# A minibinder against a Rhodobacterales dehydrogenase/thioesterase

A methionine projected from a helix in the middle of the site, with a tryptophan and a leucine nearby and charged residues toward the rim. The target was a bifunctional 3-hydroxyacyl-CoA dehydrogenase/thioesterase from Rhodobacterales, possibly just one domain of it. All structures and binding effects here came from computation, not experiment.

Target sequence: MQEITLGLPSGGPDPRPQHWRGNYRICRVAPGWIDLYGHMNMACYAMVFDLLGHEIFGDCGIGADWTRQTRLGLFTVHAGIDFRRELREGDPLRVTLSLTHHDDKRLFAQMEMHHARQGYLAATMAQTSLCASLETRRAAVFPPETRERLAALM

Starting 76-residue binder: SMTEEYLKKMDAFFKYMRERGVKNSEELKKAFIEFMAEVNDDSDDDDVEEFYLSQFLASVYTAMLAELEARKKAKK

Predicted structure:
Amino acid sequence: MQEITLGLPSGGPDPRPQHWRGNYRICRVAPGWIDLYGHMNMACYAMVFDLLGHEIFGDCGIGADWTRQTRLGLFTVHAGIDFRRELREGDPLRVTLSLTHHDDKRLFAQMEMHHARQGYLAATMAQTSLCASLETRRAAVFPPETRERLAALM
Amino acid sequence: SMTEEYLKKMDAFFKYMRERGVKNSEELKKAFIEFMAEVNDDSDDDDVEEFYLSQFLASVYTAMLAELEARKKAKK
Repeated sequence: MQEITLGLPSGGPDPRPQHWRGNYRICRVAPGWIDLYGHMNMACYAMVFDLLGHEIFGDCGIGADWTRQTRLGLFTVHAGIDFRRELREGDPLRVTLSLTHHDDKRLFAQMEMHHARQGYLAATMAQTSLCASLETRRAAVFPPETRERLAALM
Repeated sequence: SMTEEYLKKMDAFFKYMRERGVKNSEELKKAFIEFMAEVNDDSDDDDVEEFYLSQFLASVYTAMLAELEARKKAKK
């Protein structure tokens, strides 16, 4: 059984002004994302942030290809989500990501989710990711090349 | 793409929960364990893909657990 540590909601990262504007991703709210009350599930906000944020990480050179090459992955260890407005089935949404800070082992990001056509802010997420080795299942430092890349994106 | 596969898995898990009428954390845990057993049976030998899928589904479970607890608290 694989043991994975996930962050719990509490004291999020310090959202420093960071200047790298990450790429964005767009998708539509799928029927399966709707809770029993007809609105996008709170868990689905977290899931979409995580998934689309990971795609943006791929564009930054720290996604699946980077994991295959380095045997390192990013674990979300903390996420603070603010819910602002509802999204409904079929709504186009847009996730943007900014890298705000990193240390030897952690990466801090601020994400926003907007309705892609109407422009309103649906939710925000402050996320902390921990670099960990797939080999040891323990925290690991970012390689020097990765740290240089992250610094250049901030 | 990997993202499309993960979104499909997310949709499948929500469908799985709706079919079982999951309403509380105990039922959620049971549904998640059963769903993960099926996902693991279908995974290939790519351990990086398994890592990312497992991370994603664990994130799903954790977020849903938090939502259920928050809704309980709001009703009191």

The binder's helices 1 and 3 met around that methionine, target M47. Each variant was built on the working design, the best so far, and replaced it only if predicted binding improved.

## The ends of the binder

R71K: predicted binding held steady versus the working design. Binder R71, late in helix 3, had only grazed target Y37, and lysine found no lasting partner.

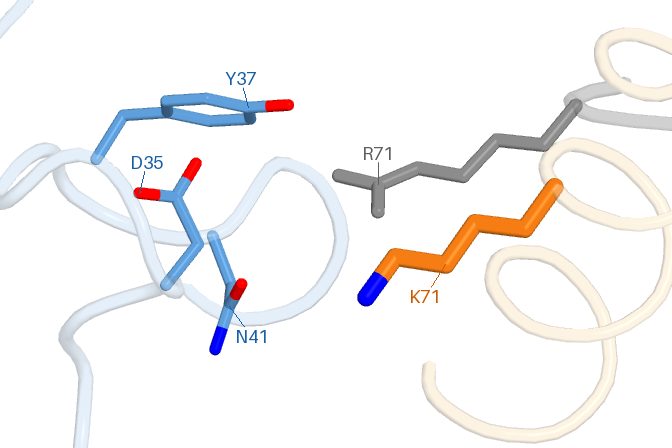
R71K near target D35, Y37 and N41, with the old side chain gray, the new one orange and target residues blue. Throughout, dashed lines are the polar contacts of just the one model drawn; the text goes by what most predictions agree on, which may be fewer bonds.

With T3V, modelled binding persisted unchanged. Binder T3, in helix 1, had touched target L51 and hydrogen-bonded to E55. Valine, lacking a hydroxyl, only rested against E55, so that bond appeared dispensable.

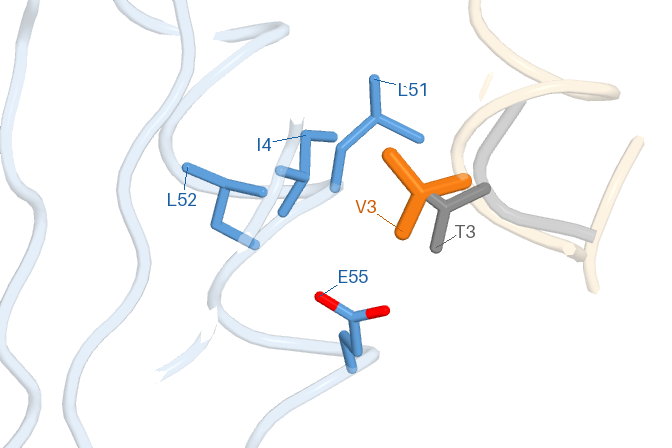
T3V beside target L51 and E55.

The M2W variant was expected to bind about as well as the working design. Methionine had brushed target A64, whereas tryptophan lay against H54. Binder T3 meanwhile lost target L51, possibly offsetting the gain.

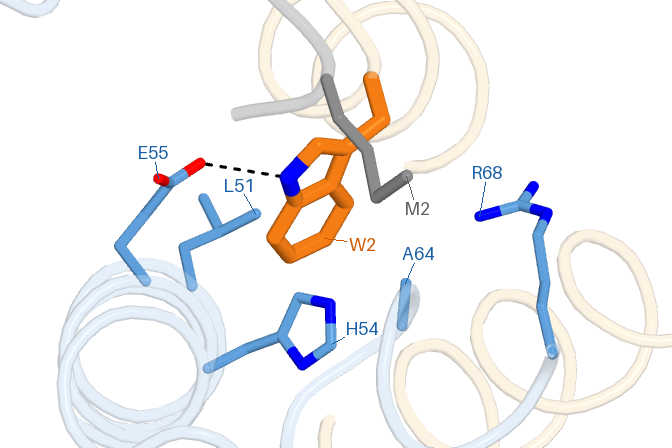
M2W near target H54 and A64.

## The rim and helix 1

For T3K, D47W and V48F together, predicted binding went down sharply, and no reliable pose emerged. At the start of helix 3, binder D47 had formed a salt bridge with target R71, and binder V48 had sat against target T67 and R68. Lost charge pairing or aromatic crowding could have been responsible, though T3K could not be excluded.

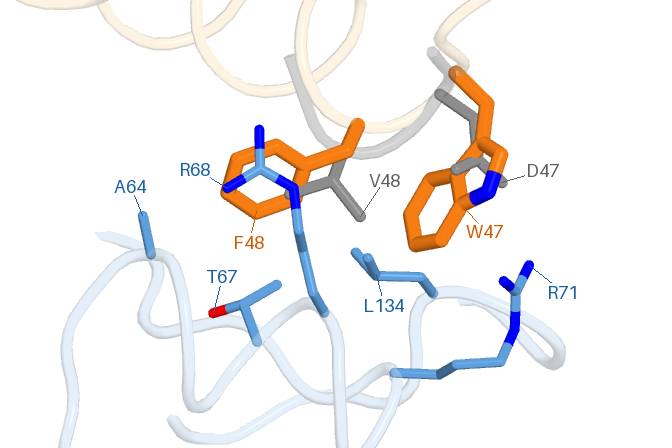
V48F and D47W near target T67, R68 and R71.

For F14L, computed binding was steady. The helix 1 phenylalanine had covered target C44 and M47, which the smaller leucine hardly reached. A new hydrogen bond from binder R18 to the target G32 backbone may have compensated.

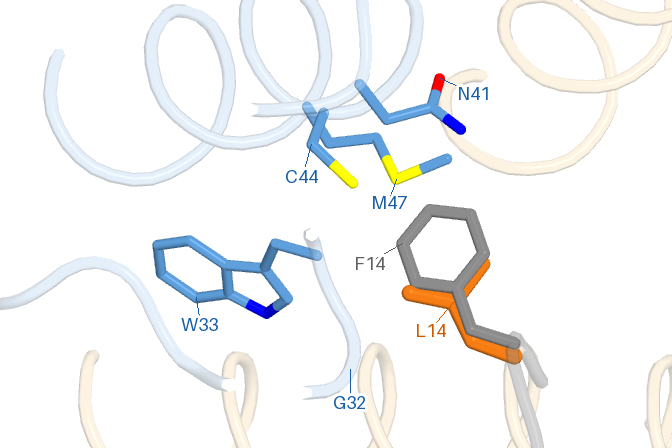
F14L beside target W33, C44 and M47.

## Helices 2 and 3

R71M: predicted binding stayed level. Methionine made no lasting contact, again suggesting that the binder arginine's light touch on target Y37 mattered little.

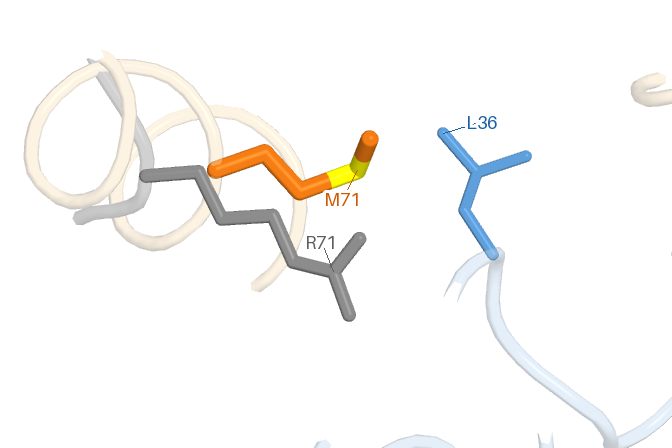
R71M near target L36, with the old binder laid onto the new pose.

With D41E, E67Q and L68A, modelled binding was unchanged. Binder positions 41 and 68 had no stable target contacts before or after. E67 had leaned on target M42, while glutamine only skimmed N41 and A43.

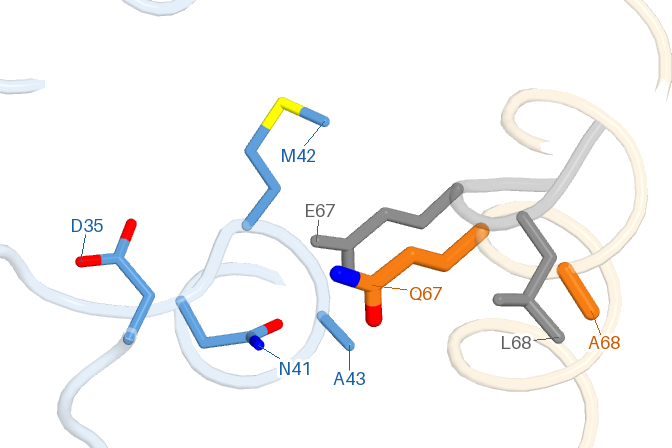
E67Q and L68A near target N41, M42 and A43.

## The central face

The D11T, Y52R and A63F variant was predicted to bind far more avidly, and became the working design. In helix 1, D11 had scarcely reached target W33, whereas threonine lay against it and formed a hydrogen bond. In helix 3, Y52 had contacted target H54, G63, A64 and T67; arginine kept H54 and turned to D50, making a salt bridge and a backbone hydrogen bond.

Binder F63 extended alanine's contact with target A43 to A46, A79 and I81, a nonpolar patch whose small side chains plausibly left room for a ring. Each substitution looked favorable, but none was tested alone.

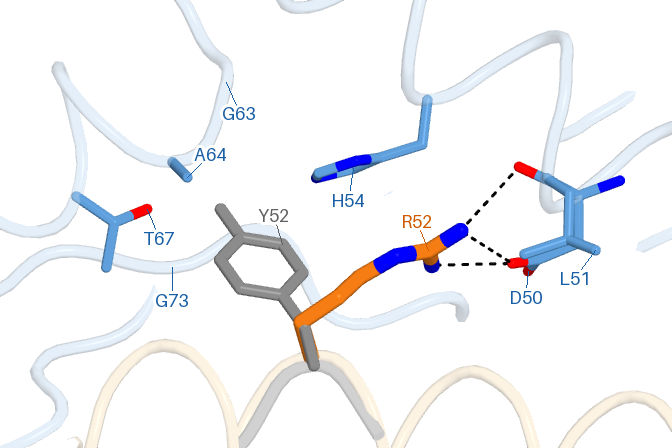
Y52R among target D50, H54 and T67.

On M10G, R18K and F51E, predicted binding went down. Glycine gave up most of binder M10's contact with target M47, and lysine lost R18's hydrogen bond to the target I34 backbone. Binder F51 had nestled among target G73, L74, F75 and L134; glutamate kept only F75 and paired with R137. The new salt bridge apparently could not repay the combined losses.

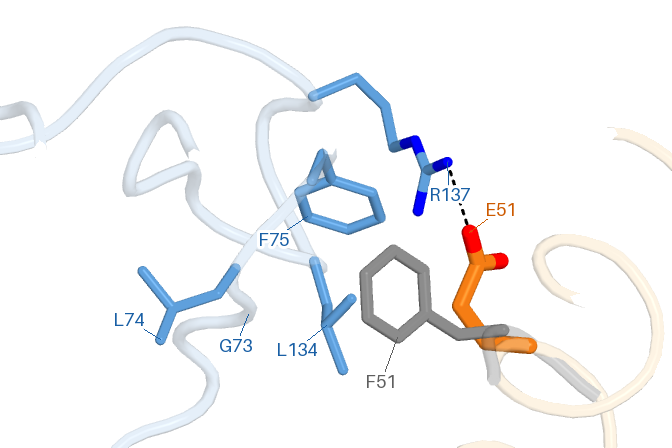
F51E among target G73, F75, L134 and R137.

For T3K, V48W and V60E, computed binding was much lower, with no dependable pose. Binder V48 had fitted against target A64, T67 and R68, where tryptophan may have been too large. V60E put a charge where valine had met the nonpolar target M47. As before, the effect of T3K could not be separated.

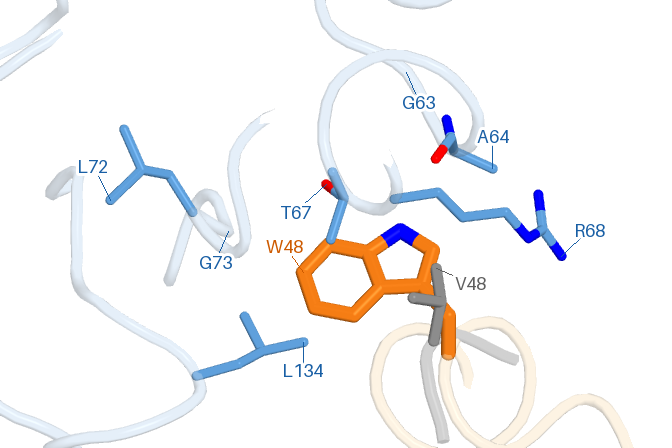
V48W near target A64, T67 and R68, with the variant laid onto the earlier design's pose.

## Helix 2 and the helix 1 face

A37K: predicted binding improved, and the substitution was carried forward. Neither side chain at this helix 2 position held a target contact, so the contacts did not explain the gain.

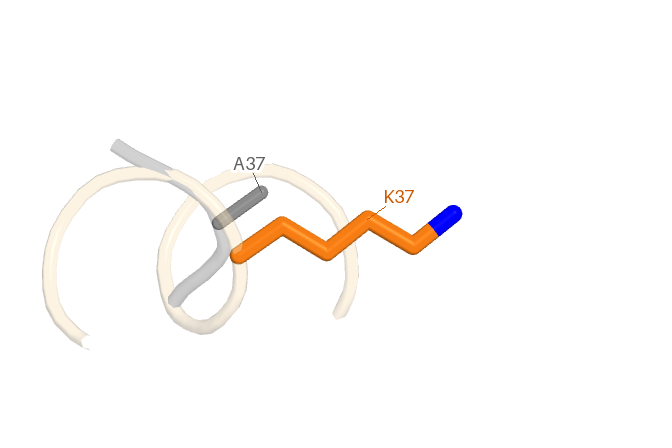
A37K, with no target residue close enough to draw.

With Y6L, M10G and K75A, modelled binding deteriorated. Binder L6 still met target L51 as tyrosine had, and binder position 75 remained unengaged. G10 again nearly abandoned target M47, and glycine also tends to loosen helices. That made M10G a suspect, although binder Q55 also lost its hydrogen bond to the target T76 backbone.

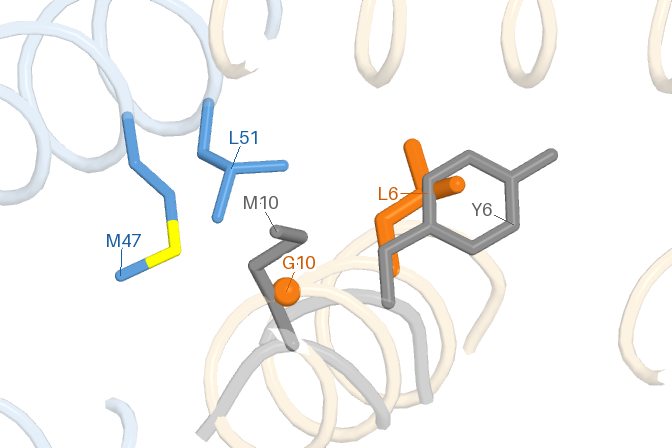
Y6L and M10G beside target M47 and L51.

## The nonpolar patches and backbone contacts

The F51V, Q55M and F63V variant was expected to bind far less avidly, and gave no trustworthy pose. Binder F51 had filled the patch around target F75 and L134, and binder F63 the one around A79 and I81. Valines were probably too short for these surfaces, and methionine could not replace binder Q55's hydrogen bond to target T76.

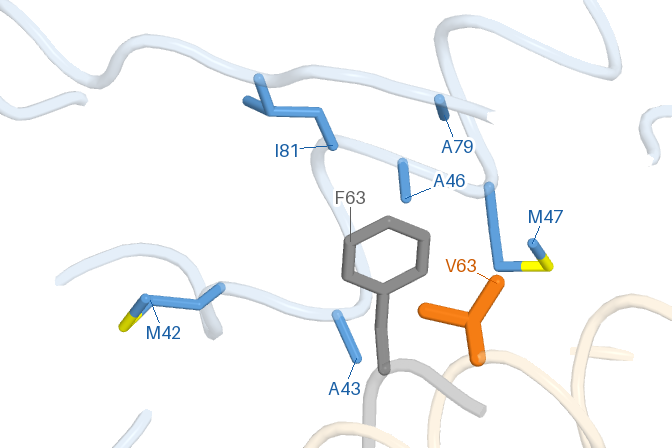
F63V near target A46, A79 and I81.

On L7M, R18K and E67Q, predicted binding went up, and all three entered the working design. Binder M7 kept leucine's contacts with target W33, M47 and L51 but left I4 and L6. K18 retained the backbone hydrogen bond to target I34 while dropping one to G32.

Binder Q67 kept a hydrogen bond to the target M42 backbone and removed a negative charge near target D35. Relief of that repulsion was a plausible contributor, but E67Q and R18K had each appeared earlier in variants that did not improve, so credit remained uncertain.

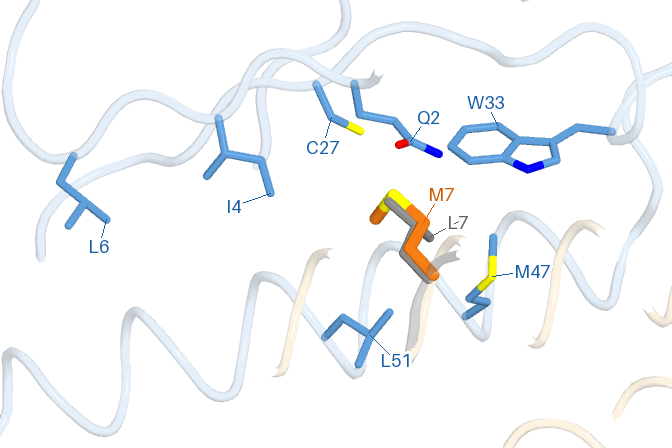
L7M among target W33, M47 and L51.

## Around target M47 and D50

For S25P, D41E and F56M, computed binding was much lower. Both helix 2 positions stayed clear of the target, though proline could have disturbed that helix. Binder F56 had spanned target M47, D50 and L51; methionine lost M47, as did binder M7. Thinner packing may have contributed, but F56 had lost that contact in earlier variants without penalty.

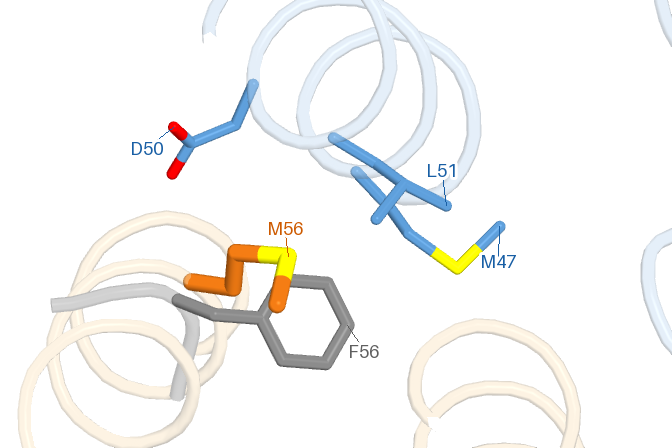
F56M beside target M47, D50 and L51.

F14W, R52W and A66V: predicted binding deteriorated greatly. Binder W14 gained target G32, W33 and N41 but left M47, as did binder M7 and F56. W52 reached target G63, A64, T67 and L74 but forfeited arginine's salt bridge to D50. Binder position 66 still only grazed target M42. The new contacts seemed a poor exchange for the central ones.

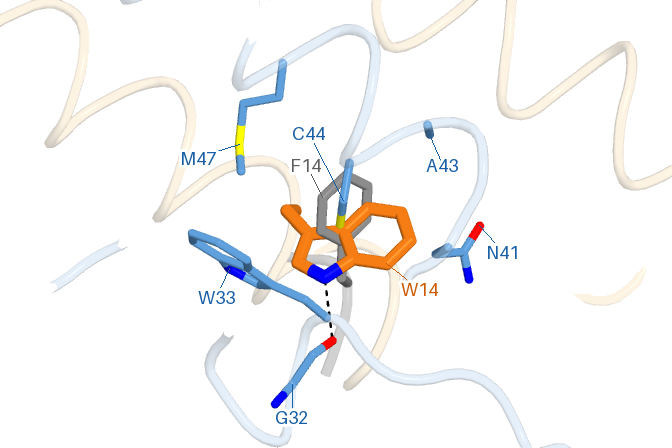
F14W among target G32, W33, C44 and M47.

With R52D, M64L and A66F, modelled binding fell steeply, and no convincing pose remained. Aspartate put a like charge where binder R52 had paired with target D50, a likely source of repulsion. The other substitutions altered a side chain resting on target A43 and added bulk beside M42, and may also have contributed.

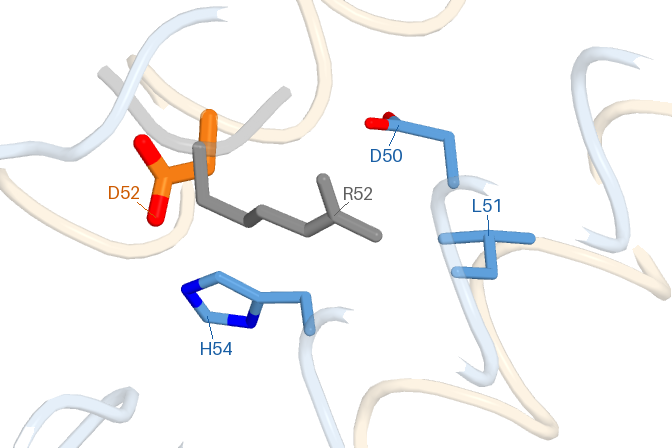
R52D beside target D50, L51 and H54.

## What the target favored

The best design carried L7M, D11T, R18K, A37K, Y52R, A63F and E67Q. It had a confidently modelled interface and was predicted to bind far better than the start.

Final binder: SMTEEYMKKMTAFFKYMKERGVKNSEELKKAFIEFMKEVNDDSDDDDVEEFRLSQFLASVYTFMLAQLEARKKAKK

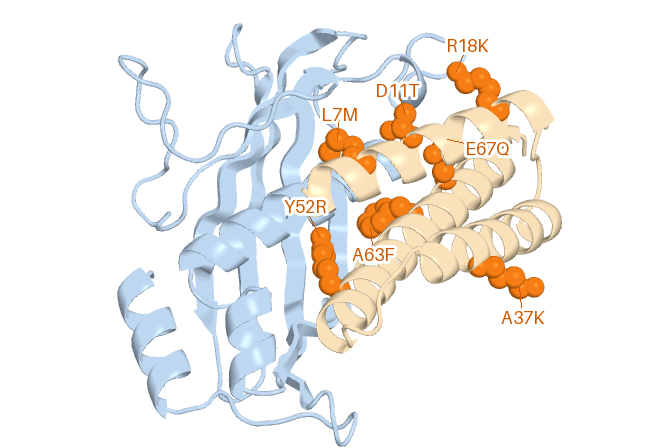
The final complex, with the target pale blue, the binder pale orange and side chains changed from the start as orange spheres.

The predictions favored nonpolar cover over target M47 from binder positions 7, 10, 14, 56 and 60, with phenylalanines at 51 and 63 on the flanking patches. Among polar contacts, they favored binder R52 against target D50, T11 against W33, and hydrogen bonds from K18, Q55 and Q67 to the target backbone. At the rim, binder D46 and D47 paired with target R68 and R71, beside a compact valine at binder 48. Binder K37 helped for reasons unseen, while positions 2 and 71 tolerated the substitutions tried.

The predictions disfavored variants with glycine at binder 10, acids at 51, 52 or 60, large aromatics at 48, or smaller side chains at 51 and 63. Because those substitutions came in groups, each warning remained an inference.